# Editing a nanobody against an Oceanispirochaeta cytoplasmic protein

The target is a cytoplasmic protein from Oceanispirochaeta.

Target sequence: MKKVIIFAFQGEPVCFAHAMLNVLNMDEKGYETGLIIEGSACSLIGALNEPSHPQHKLYSKIISKGLLAGVCRACCHQMGTLEEAEAQGLPLLSDMAGHPPMEPWISKGYEVITL

Starting nanobody, numbered sequentially rather than by an antibody scheme: QVQLQESGGGLVQPGGSLRLSCAASGRDISRDLTSWFRQAPGKEREFVATALSRFDSTFYADSVQGRFTVSRDNAKNTVYLQMNSLKPEDTAVYYCAIYDDEIDESPGLYWGQGTQVTVSS

Here is the predicted structure of the unmutated complex.
Amino acid sequence: MKKVIIFAFQGEPVCFAHAMLNVLNMDEKGYETGLIIEGSACSLIGALNEPSHPQHKLYSKIISKGLLAGVCRACCHQMGTLEEAEAQGLPLLSDMAGHPPMEPWISKGYEVITL
Amino acid sequence: QVQLQESGGGLVQPGGSLRLSCAASGRDISRDLTSWFRQAPGKEREFVATALSRFDSTFYADSVQGRFTVSRDNAKNTVYLQMNSLKPEDTAVYYCAIYDDEIDESPGLYWGQGTQVTVSS
């Protein structure tokens, strides 16, 4: 079983869309996979949850399939999206000085890809 | 269509315990992200806990950390919220929720009917 975890750092919408599409594609191919939202990508959480947003359905599918593995708590605080993340019930990670560490994924045999 | 049914609420004294259940039908939620929220009278609905089944992890609001535990029974398609050391501030209607992307008109967070928890002396 191939294992890939994608950390999405970029708040540019096209970059983020590709992170979501790759996670969905790997899931469809039978990978153990997931998405971690980091850095400036944490700024997108409020807008993505609006039903009128063009990427809303893609975002909802990531979450509904259980593929959202984490969201950086510290970055959400810095970007002003912490309350939105909590209101959505998102998995806020903070183990590494308020940020999600990559090391636990590596030790579990995941390849780590950053986008 | 998915249906979520919360149960297990009731009246309990401060320091007591309750276990809430969220039974799902119409959809297998064994790999879903599932969340618990609560709403006290006159307040906004607030986050309580999230269970991320694919990665076997759980996340809690600061106000309940160390007192509440989420678990699941996949054979029963059910998620649980074990609430220990209950305080009057925990009094609320508790809802379970999942993301549902199969509803044409409103993809997103879908809620159960809720179950009342009352903590009073």
């Amino acid at each position: 079983m191939k294992k890939v975890i994608i950390f999405a750092f970029q708040g540019e919408p096209v970059c983020f869309a590709h992170a979501m599409l790759n996670v969905l594609n790997m899931d469809e191919k039978g990978y153990e996979t997931g998405l971690i939202i980091e850095g400036s990508a944490c700024s997108l959480i409020g807008a993505l949850n609006e039903p009128s947003h063009p990427q809303h359905k893609l975002y909802s599918k990531i979450i509904s399939k259980g593929l959202l593995a984490g969201v950086c708590r510290a970055c959400c605080h810095q970007m002003g999206t912490l309350e939105e993340a909590e209101a959505q019930g998102l998995p806020l990670l903070s183990d590494m000085a308020g940020h999600p560490p990559m090391e636990p994924w590596i030790s579990k045999g995941y390849e780590v890809i950053t986008l | 269509q998915v249906q979520l049914q919360e149960s297990g609420g009731g009246l309990v004294q401060p320091g007591g315990s309750l276990r809430l259940s969220c039974a799902a039908s119409g959809r297998d939620i064994s790999r879903d992200l599932t969340s618990w929220f609560r709403q006290a009278p006159g307040k906004e609905r607030e986050f309580v806990a999230t269970a991320l089944s694919r990665f076997d992890s759980t996340f809690y609001a600061d106000s309940v950390q160390g007192r509440f535990t989420v678990s699941r029974d996949n054979a029963k398609n059910t998620v649980y919220l074990q609430m220990n050391s209950l305080k009057p501030e925990d009094t609320a209607v508790y809802y379970c929720a999942i993301y549902d992307d199969e509803i044409d008109e409103s993809p997103g967070l879908y809620w159960g009917q809720g179950t009342q928890v009352t903590v009073s002396s």

All structures and binding effects here come from computation, not from experiment.

## Candidate 1

Binder Leu33 lies against target Ile63 and Pro91, binder Arg54 forms a salt bridge with target Asp27, and binder Tyr99 and Asp101 cover the target helix around Ser60 and Ser64. What do L33I, R54L, Y99S and D101Y do?

Result: They are predicted to weaken binding greatly. No reliable model of the complex emerges, and no single edit can be blamed.

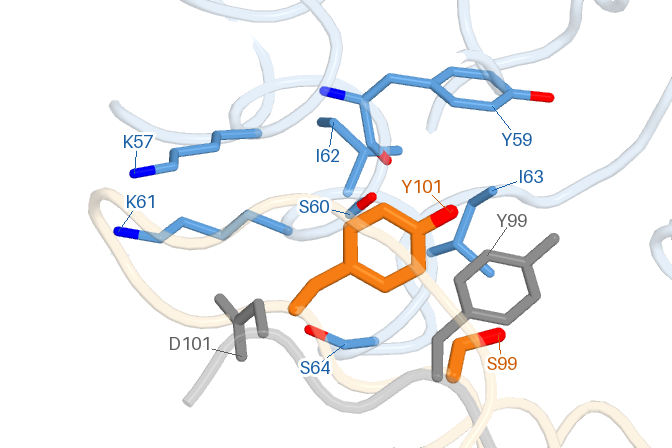
D101Y and Y99S are overlaid on the baseline pose near target Ser60, Lys61 and Ser64, with old side chains gray, new ones orange and target residues blue. Throughout, dashed lines are the polar contacts of just the one model drawn; the text counts only contacts that most of the models share.

## Candidate 2

Binder Arg27 and Asp101 both hydrogen-bond to target Ser64, while binder Asp32 and Leu109 only graze the target. How do R27N, D32Y, D101Y and L109V fare?

Result: A large drop in affinity is expected, and the binder's placement becomes uncertain. D101Y, shared with candidate 1, is a suspect but is not isolated.

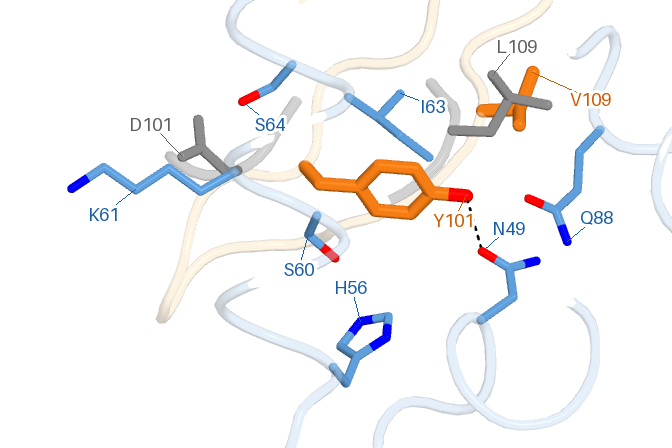
D101Y and L109V appear with target Ser60, Lys61, Ser64 and Gln88.

## Candidate 3

Binder Phe55 rests on target Thr33, Ala69 and Trp105, binder Asp101 sits on the Ser60 helix, and binder Arg31 and Leu109 make marginal contact. What follows from R31G, F55L, D101E and L109F?

Result: The set is predicted to be strongly deleterious. Without a dependable structure, the cause stays open.

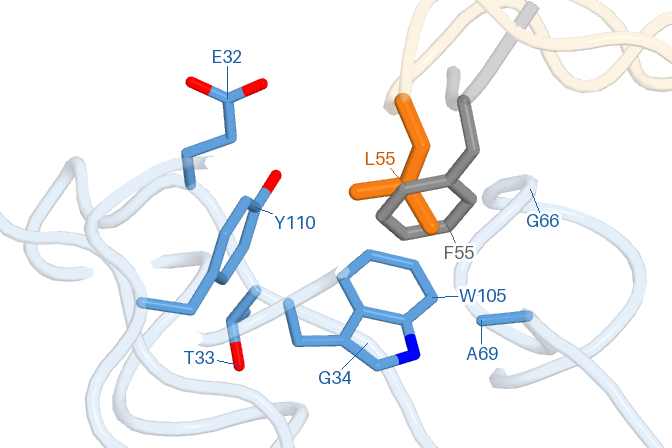
F55L is shown beside target Thr33, Ala69 and Trp105.

## Candidate 4

Leu52, in the binder's CDR2, nestles among target loop residues Gly66, Ala69 and Pro91. What does L52F do alone?

Result: This edit is expected to reduce affinity sharply. No pose can be trusted, but the ring is probably too bulky for a site so close to the target backbone.

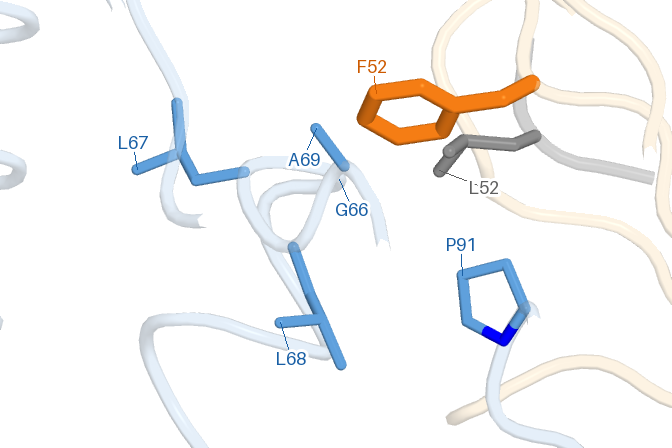
L52F is drawn with target Gly66, Ala69 and Pro91.

## Candidate 5

Binder Ser35 and Thr50 hydrogen-bond to the backbone of target Gly89. Binder Leu33 meets target Ile63 and Pro91, and binder Asp32 is peripheral. What about D32E, L33K, S35A and T50I?

Result: Binding is predicted to weaken severely, with no clear docking arrangement. Removing two hydroxyl groups and putting a charge beside nonpolar residues could both contribute.

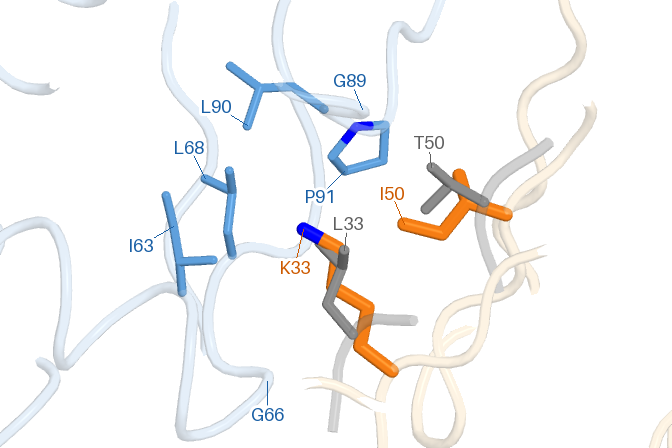
L33K and T50I appear near target Ile63, Gly89 and Pro91.

## Candidate 6

In the binder's CDR3, Tyr99 covers target Ser60, Ile63 and Ser64. Binder Pro107 has a backbone hydrogen bond with target His56, while binder Asp32 and Ser106 touch little or nothing. How do D32I, Y99W, S106P and P107N compare?

Result: They are predicted to strengthen binding, and all four enter the baseline. Trp99 keeps the helix contacts and reaches target Gln88, Asn107 hydrogen-bonds to target Asn49, and Ile32 meets target Lys65. The larger ring plausibly covers more surface, though this candidate cannot apportion the credit.

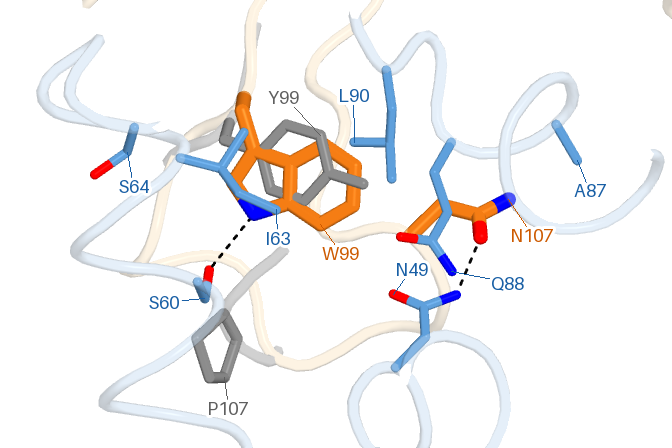
Y99W and P107N are shown with target Asn49, Ser60, Ile63 and Gln88.

## Candidate 7

Binder Asp101 touches target Ser60 and Lys61 and hydrogen-bonds to target Ser64. What happens with D101N, which removes its charge?

Result: The edit is predicted to be neutral and is not kept. Asn101 loses the Ser64 bond but retains the other two contacts, suggesting that a similarly shaped polar group suffices in this baseline.

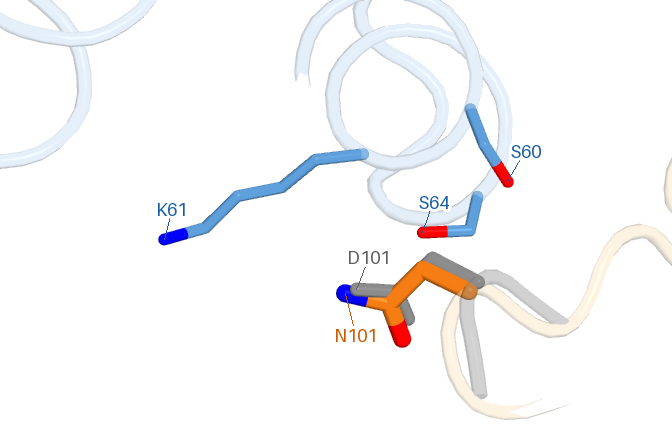
D101N is drawn beside target Ser60, Lys61 and Ser64.

## Candidate 8

Leu33, in the binder's CDR1, now leans on target Pro91. What is the effect of L33F?

Result: It is expected to reduce affinity, so leucine stays. Phe33 trades target Pro91 for Ile63, perhaps because the ring cannot fit where leucine sits.

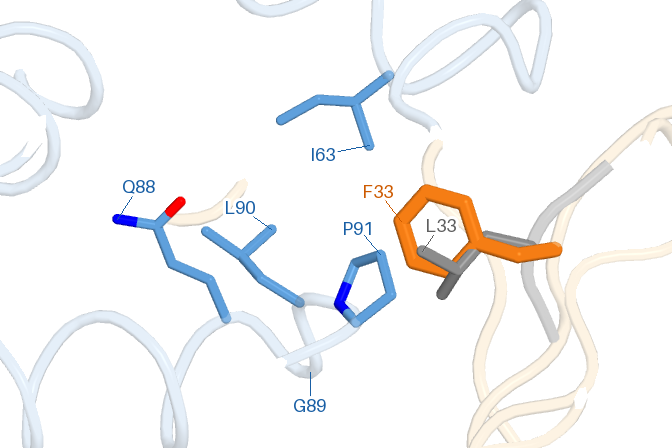
L33F appears with target Ile63 and Pro91.

## Candidate 9

Binder Leu52, Arg54 and Phe55 engage the target loop from Gly66 to Ala69, along with target Asp27 and Trp105. Binder Pro106 skims target Pro51. What comes of L52G, R54L, F55L and P106E?

Result: Predicted binding is essentially unchanged, and the baseline stands. The Asp27 salt bridge and Leu52 contacts vanish, but both new leucines reach target Trp105, and binder Ser53 hydrogen-bonds to the target backbone at Gly66 and Leu68. These gains may offset the losses.

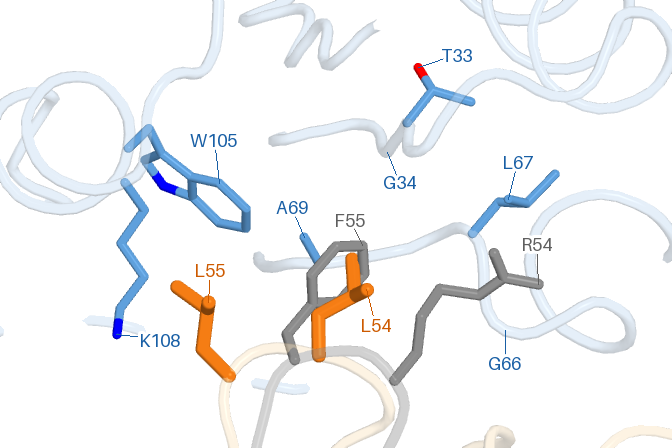
R54L and F55L are shown near target Ala69, Trp105 and Lys108.

## Candidate 10

Binder Glu105 only brushes target Pro51 and His56. Does E105D matter?

Result: The shorter acid is predicted to be neutral and is not adopted. Asp105 has no lasting target contact, but there was probably little to lose.

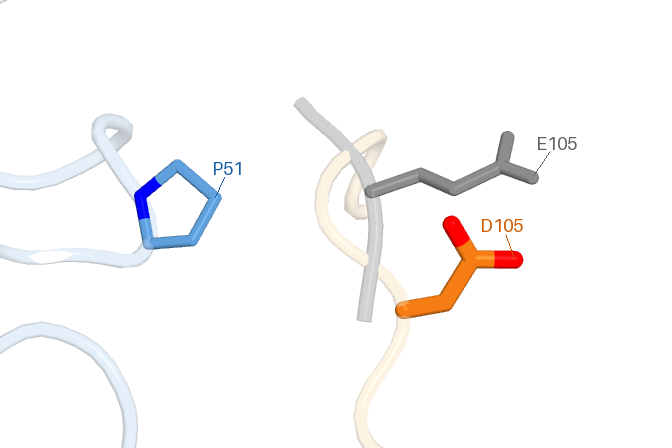
E105D is drawn with target Pro51.

## Candidate 11

Binder Trp99 spans target Ser60, Ile63, Ser64 and Gln88. How does W99N fare?

Result: It is predicted to weaken binding greatly. Of those four partners, Asn99 keeps only Ile63, which suggests that a broad ring is needed to bridge the two target helices.

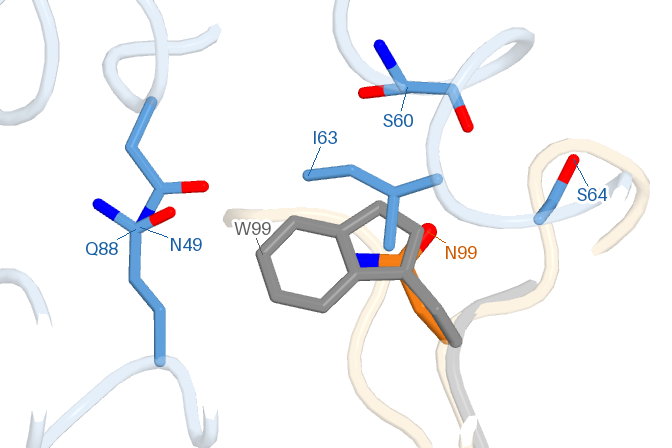
W99N appears among target Ser60, Ile63, Ser64 and Gln88.

## Candidate 12

Binder Pro106 lies at the rim of the interface, and binder Asn107 hydrogen-bonds to target Asn49. What if P106S and N107P restore the starting residues?

Result: Affinity is expected to stay about level, and the baseline is retained. Pro107 regains its backbone bond with target His56, possibly replacing the Asn49 bonds. Candidate 6's gain therefore seems to rest on Y99W, D32I or both.

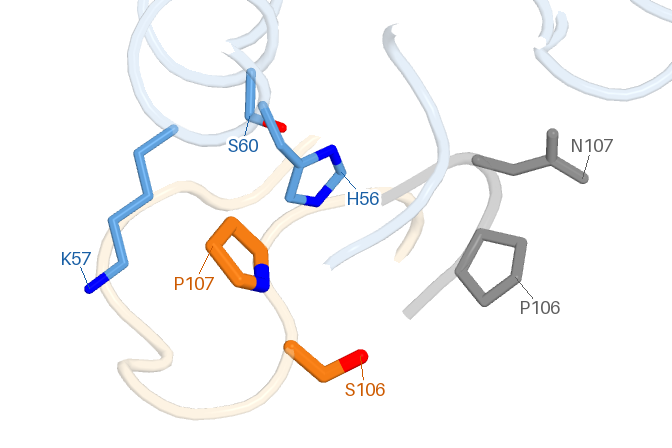
N107P and P106S are shown near target His56, Lys57 and Ser60, with the baseline binder overlaid on the new pose.

## Candidate 13

Binder Trp99 extends from the Ser60 helix to target Gln88, and binder Asn107 holds target Asn49. What do W99Y and N107P do together?

Result: The pair is predicted to be highly deleterious. Tyr99 hydrogen-bonds to target Asn49 and Ser60 but misses Gln88, while Pro107 rests on target Ser60. Since candidate 12 tolerates Pro107, losing tryptophan is a likely cause, although the adjacent prolines at binder positions 106 and 107 may also hurt.

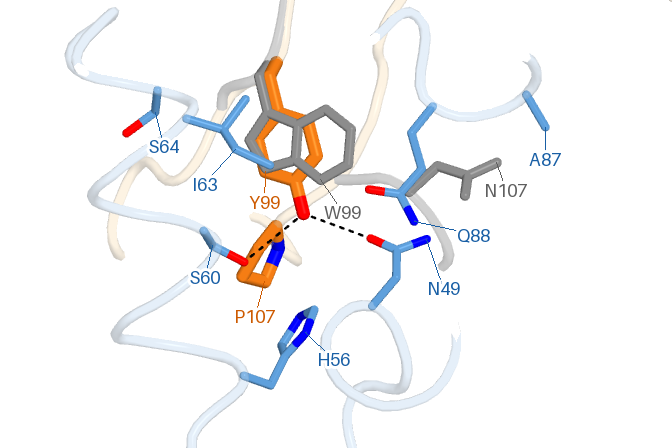
W99Y and N107P appear with target Asn49, Ser60 and Gln88.

## Candidate 14

What if W99Q and N107Q put glutamine at those same binder sites, facing the target's Ser60 helix and Asn49?

Result: Much weaker binding is predicted. Gln99 touches only target Ile63 and Ser64, Gln107 finds no stable partner, and binder Asp101 loses much of its hold on the helix. A flexible amide seems a poor substitute for the ring, but either edit could contribute.

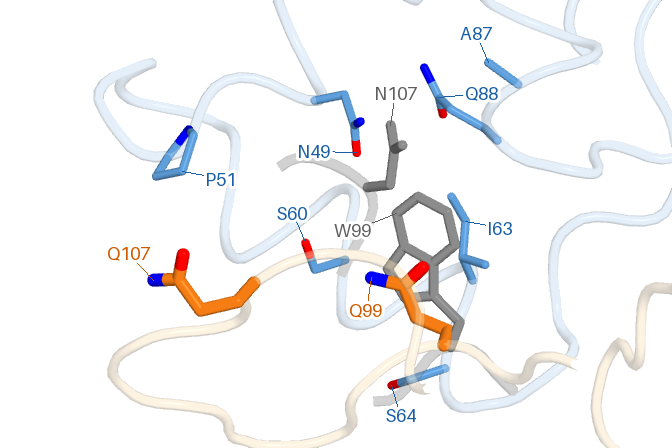
W99Q and N107Q are drawn with target Asn49, Ile63 and Ser64.

## Candidate 15

Binder Arg31 now forms a salt bridge with target Glu32, and binder Leu109 scarcely reaches target Ala87 and Gln88. How do R31L and L109F compare?

Result: Together they are expected to enhance affinity, and both join the baseline. Phe109 settles against target Gln88, and binder Asp101 gains a salt bridge with target Lys61. These contacts may outweigh the lost Glu32 bridge, though neither edit is tested alone.

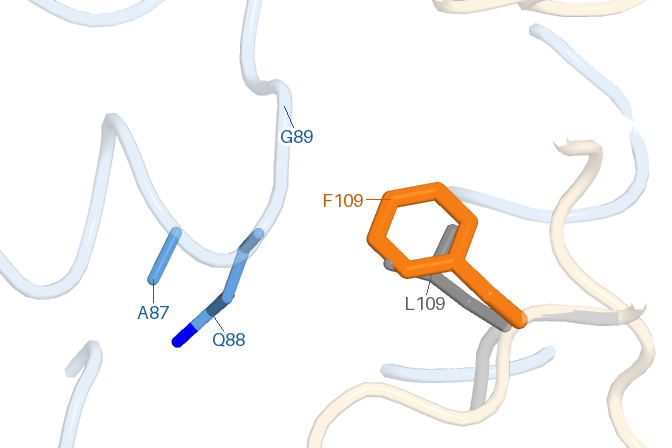
L109F is shown beside target Ala87, Gln88 and Gly89.

## Candidate 16

Binder Leu33 still contacts target Pro91. What does trimming it with L33A do?

Result: The edit is predicted to be beneficial and is carried forward. Ala33 merely grazes target Gly66, so the contacts do not explain the gain. Given the setback with phenylalanine, relief of crowding is a reasonable guess.

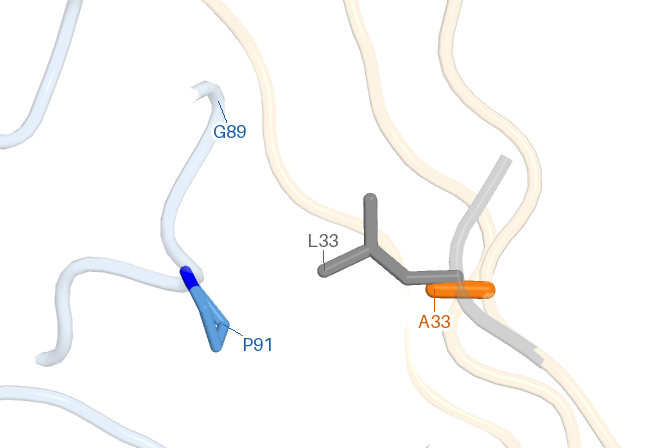
L33A appears near target Gly89 and Pro91.

## Candidate 17

Binder Asn107 retains its hydrogen bonds with target Asn49. What does N107P do by itself?

Result: It is expected to reduce affinity substantially. Pro107 makes only faint contact with target His56 and Ser60, and the salt bridge from binder Asp101 to target Lys61 disappears. Unlike candidate 12, this binder keeps Pro106, so consecutive prolines may restrict the loop, though the baseline has also changed elsewhere.

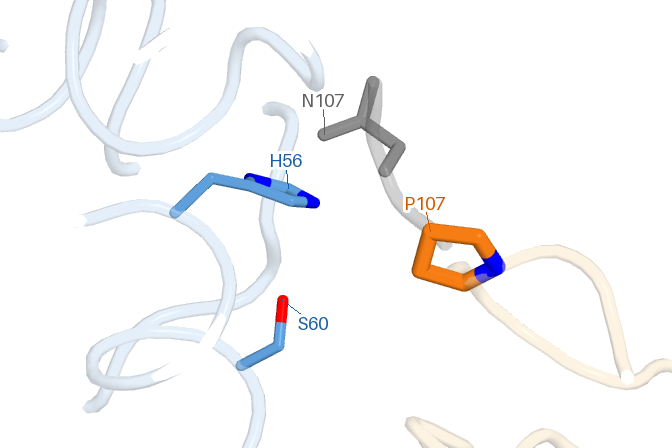
N107P is shown with target His56 and Ser60, the baseline binder superimposed on the new pose.

## Candidate 18

Binder Asp101 pairs with target Lys61 and hydrogen-bonds to target Ser64. What follows from D101L?

Result: This edit is predicted to weaken binding drastically, leaving no credible pose. Leucine's side chain can form neither interaction, which probably makes it a poor match for this polar patch.

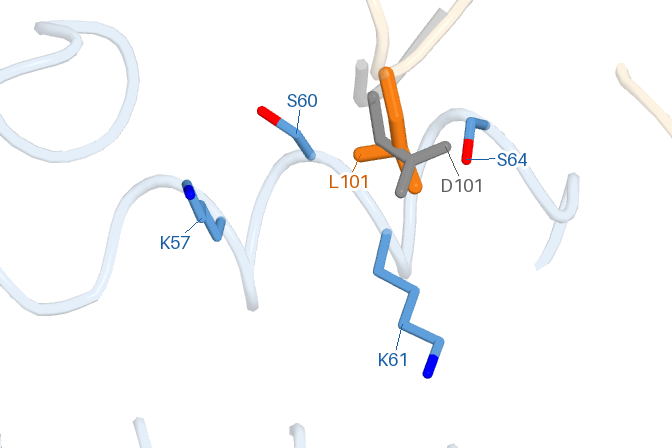
D101L is drawn among target Lys57, Ser60, Lys61 and Ser64.

## What does this target want from a binder?

The best design is candidate 16, which carries R31L, D32I, L33A, Y99W, S106P, P107N and L109F and is predicted to bind far more strongly than the starting nanobody.

Final sequence: QVQLQESGGGLVQPGGSLRLSCAASGRDISLIATSWFRQAPGKEREFVATALSRFDSTFYADSVQGRFTVSRDNAKNTVYLQMNSLKPEDTAVYYCAIWDDEIDEPNGFYWGQGTQVTVSS

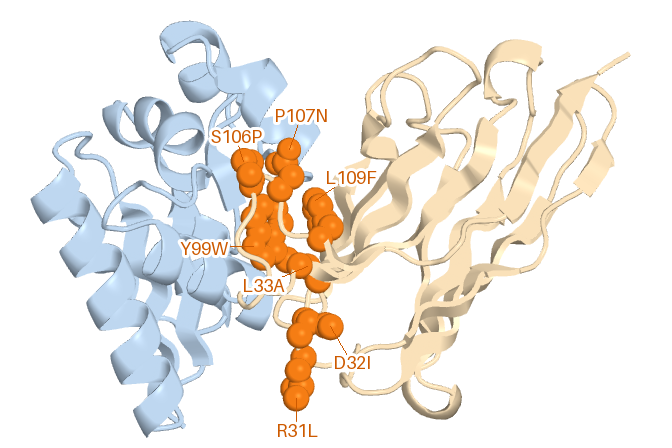
The final complex shows the target in pale blue and the binder in pale orange, with side chains changed from the start as orange spheres.

In the binder's CDR3, the predictions favor tryptophan at 99, stretching from the target's Ser60 helix to Gln88. They also favor a short polar residue at 101, where aspartate engages target Lys61 and Ser64. Binder Asn107 supplies hydrogen bonds to target Asn49, and binder Phe109, introduced alongside Leu31, adds contact with target Gln88.

In CDR1, small alanine is preferred at 33. In CDR2, nonpolar Leu52 and Phe55 cover the patch around target Ala69, and binder Arg54 pairs with target Asp27, although one remodelled version of this loop does about as well.

The predictions argue against phenylalanine at binder positions 33 or 52, a smaller residue at 99, leucine at 101, and proline at 107 when 106 is also proline.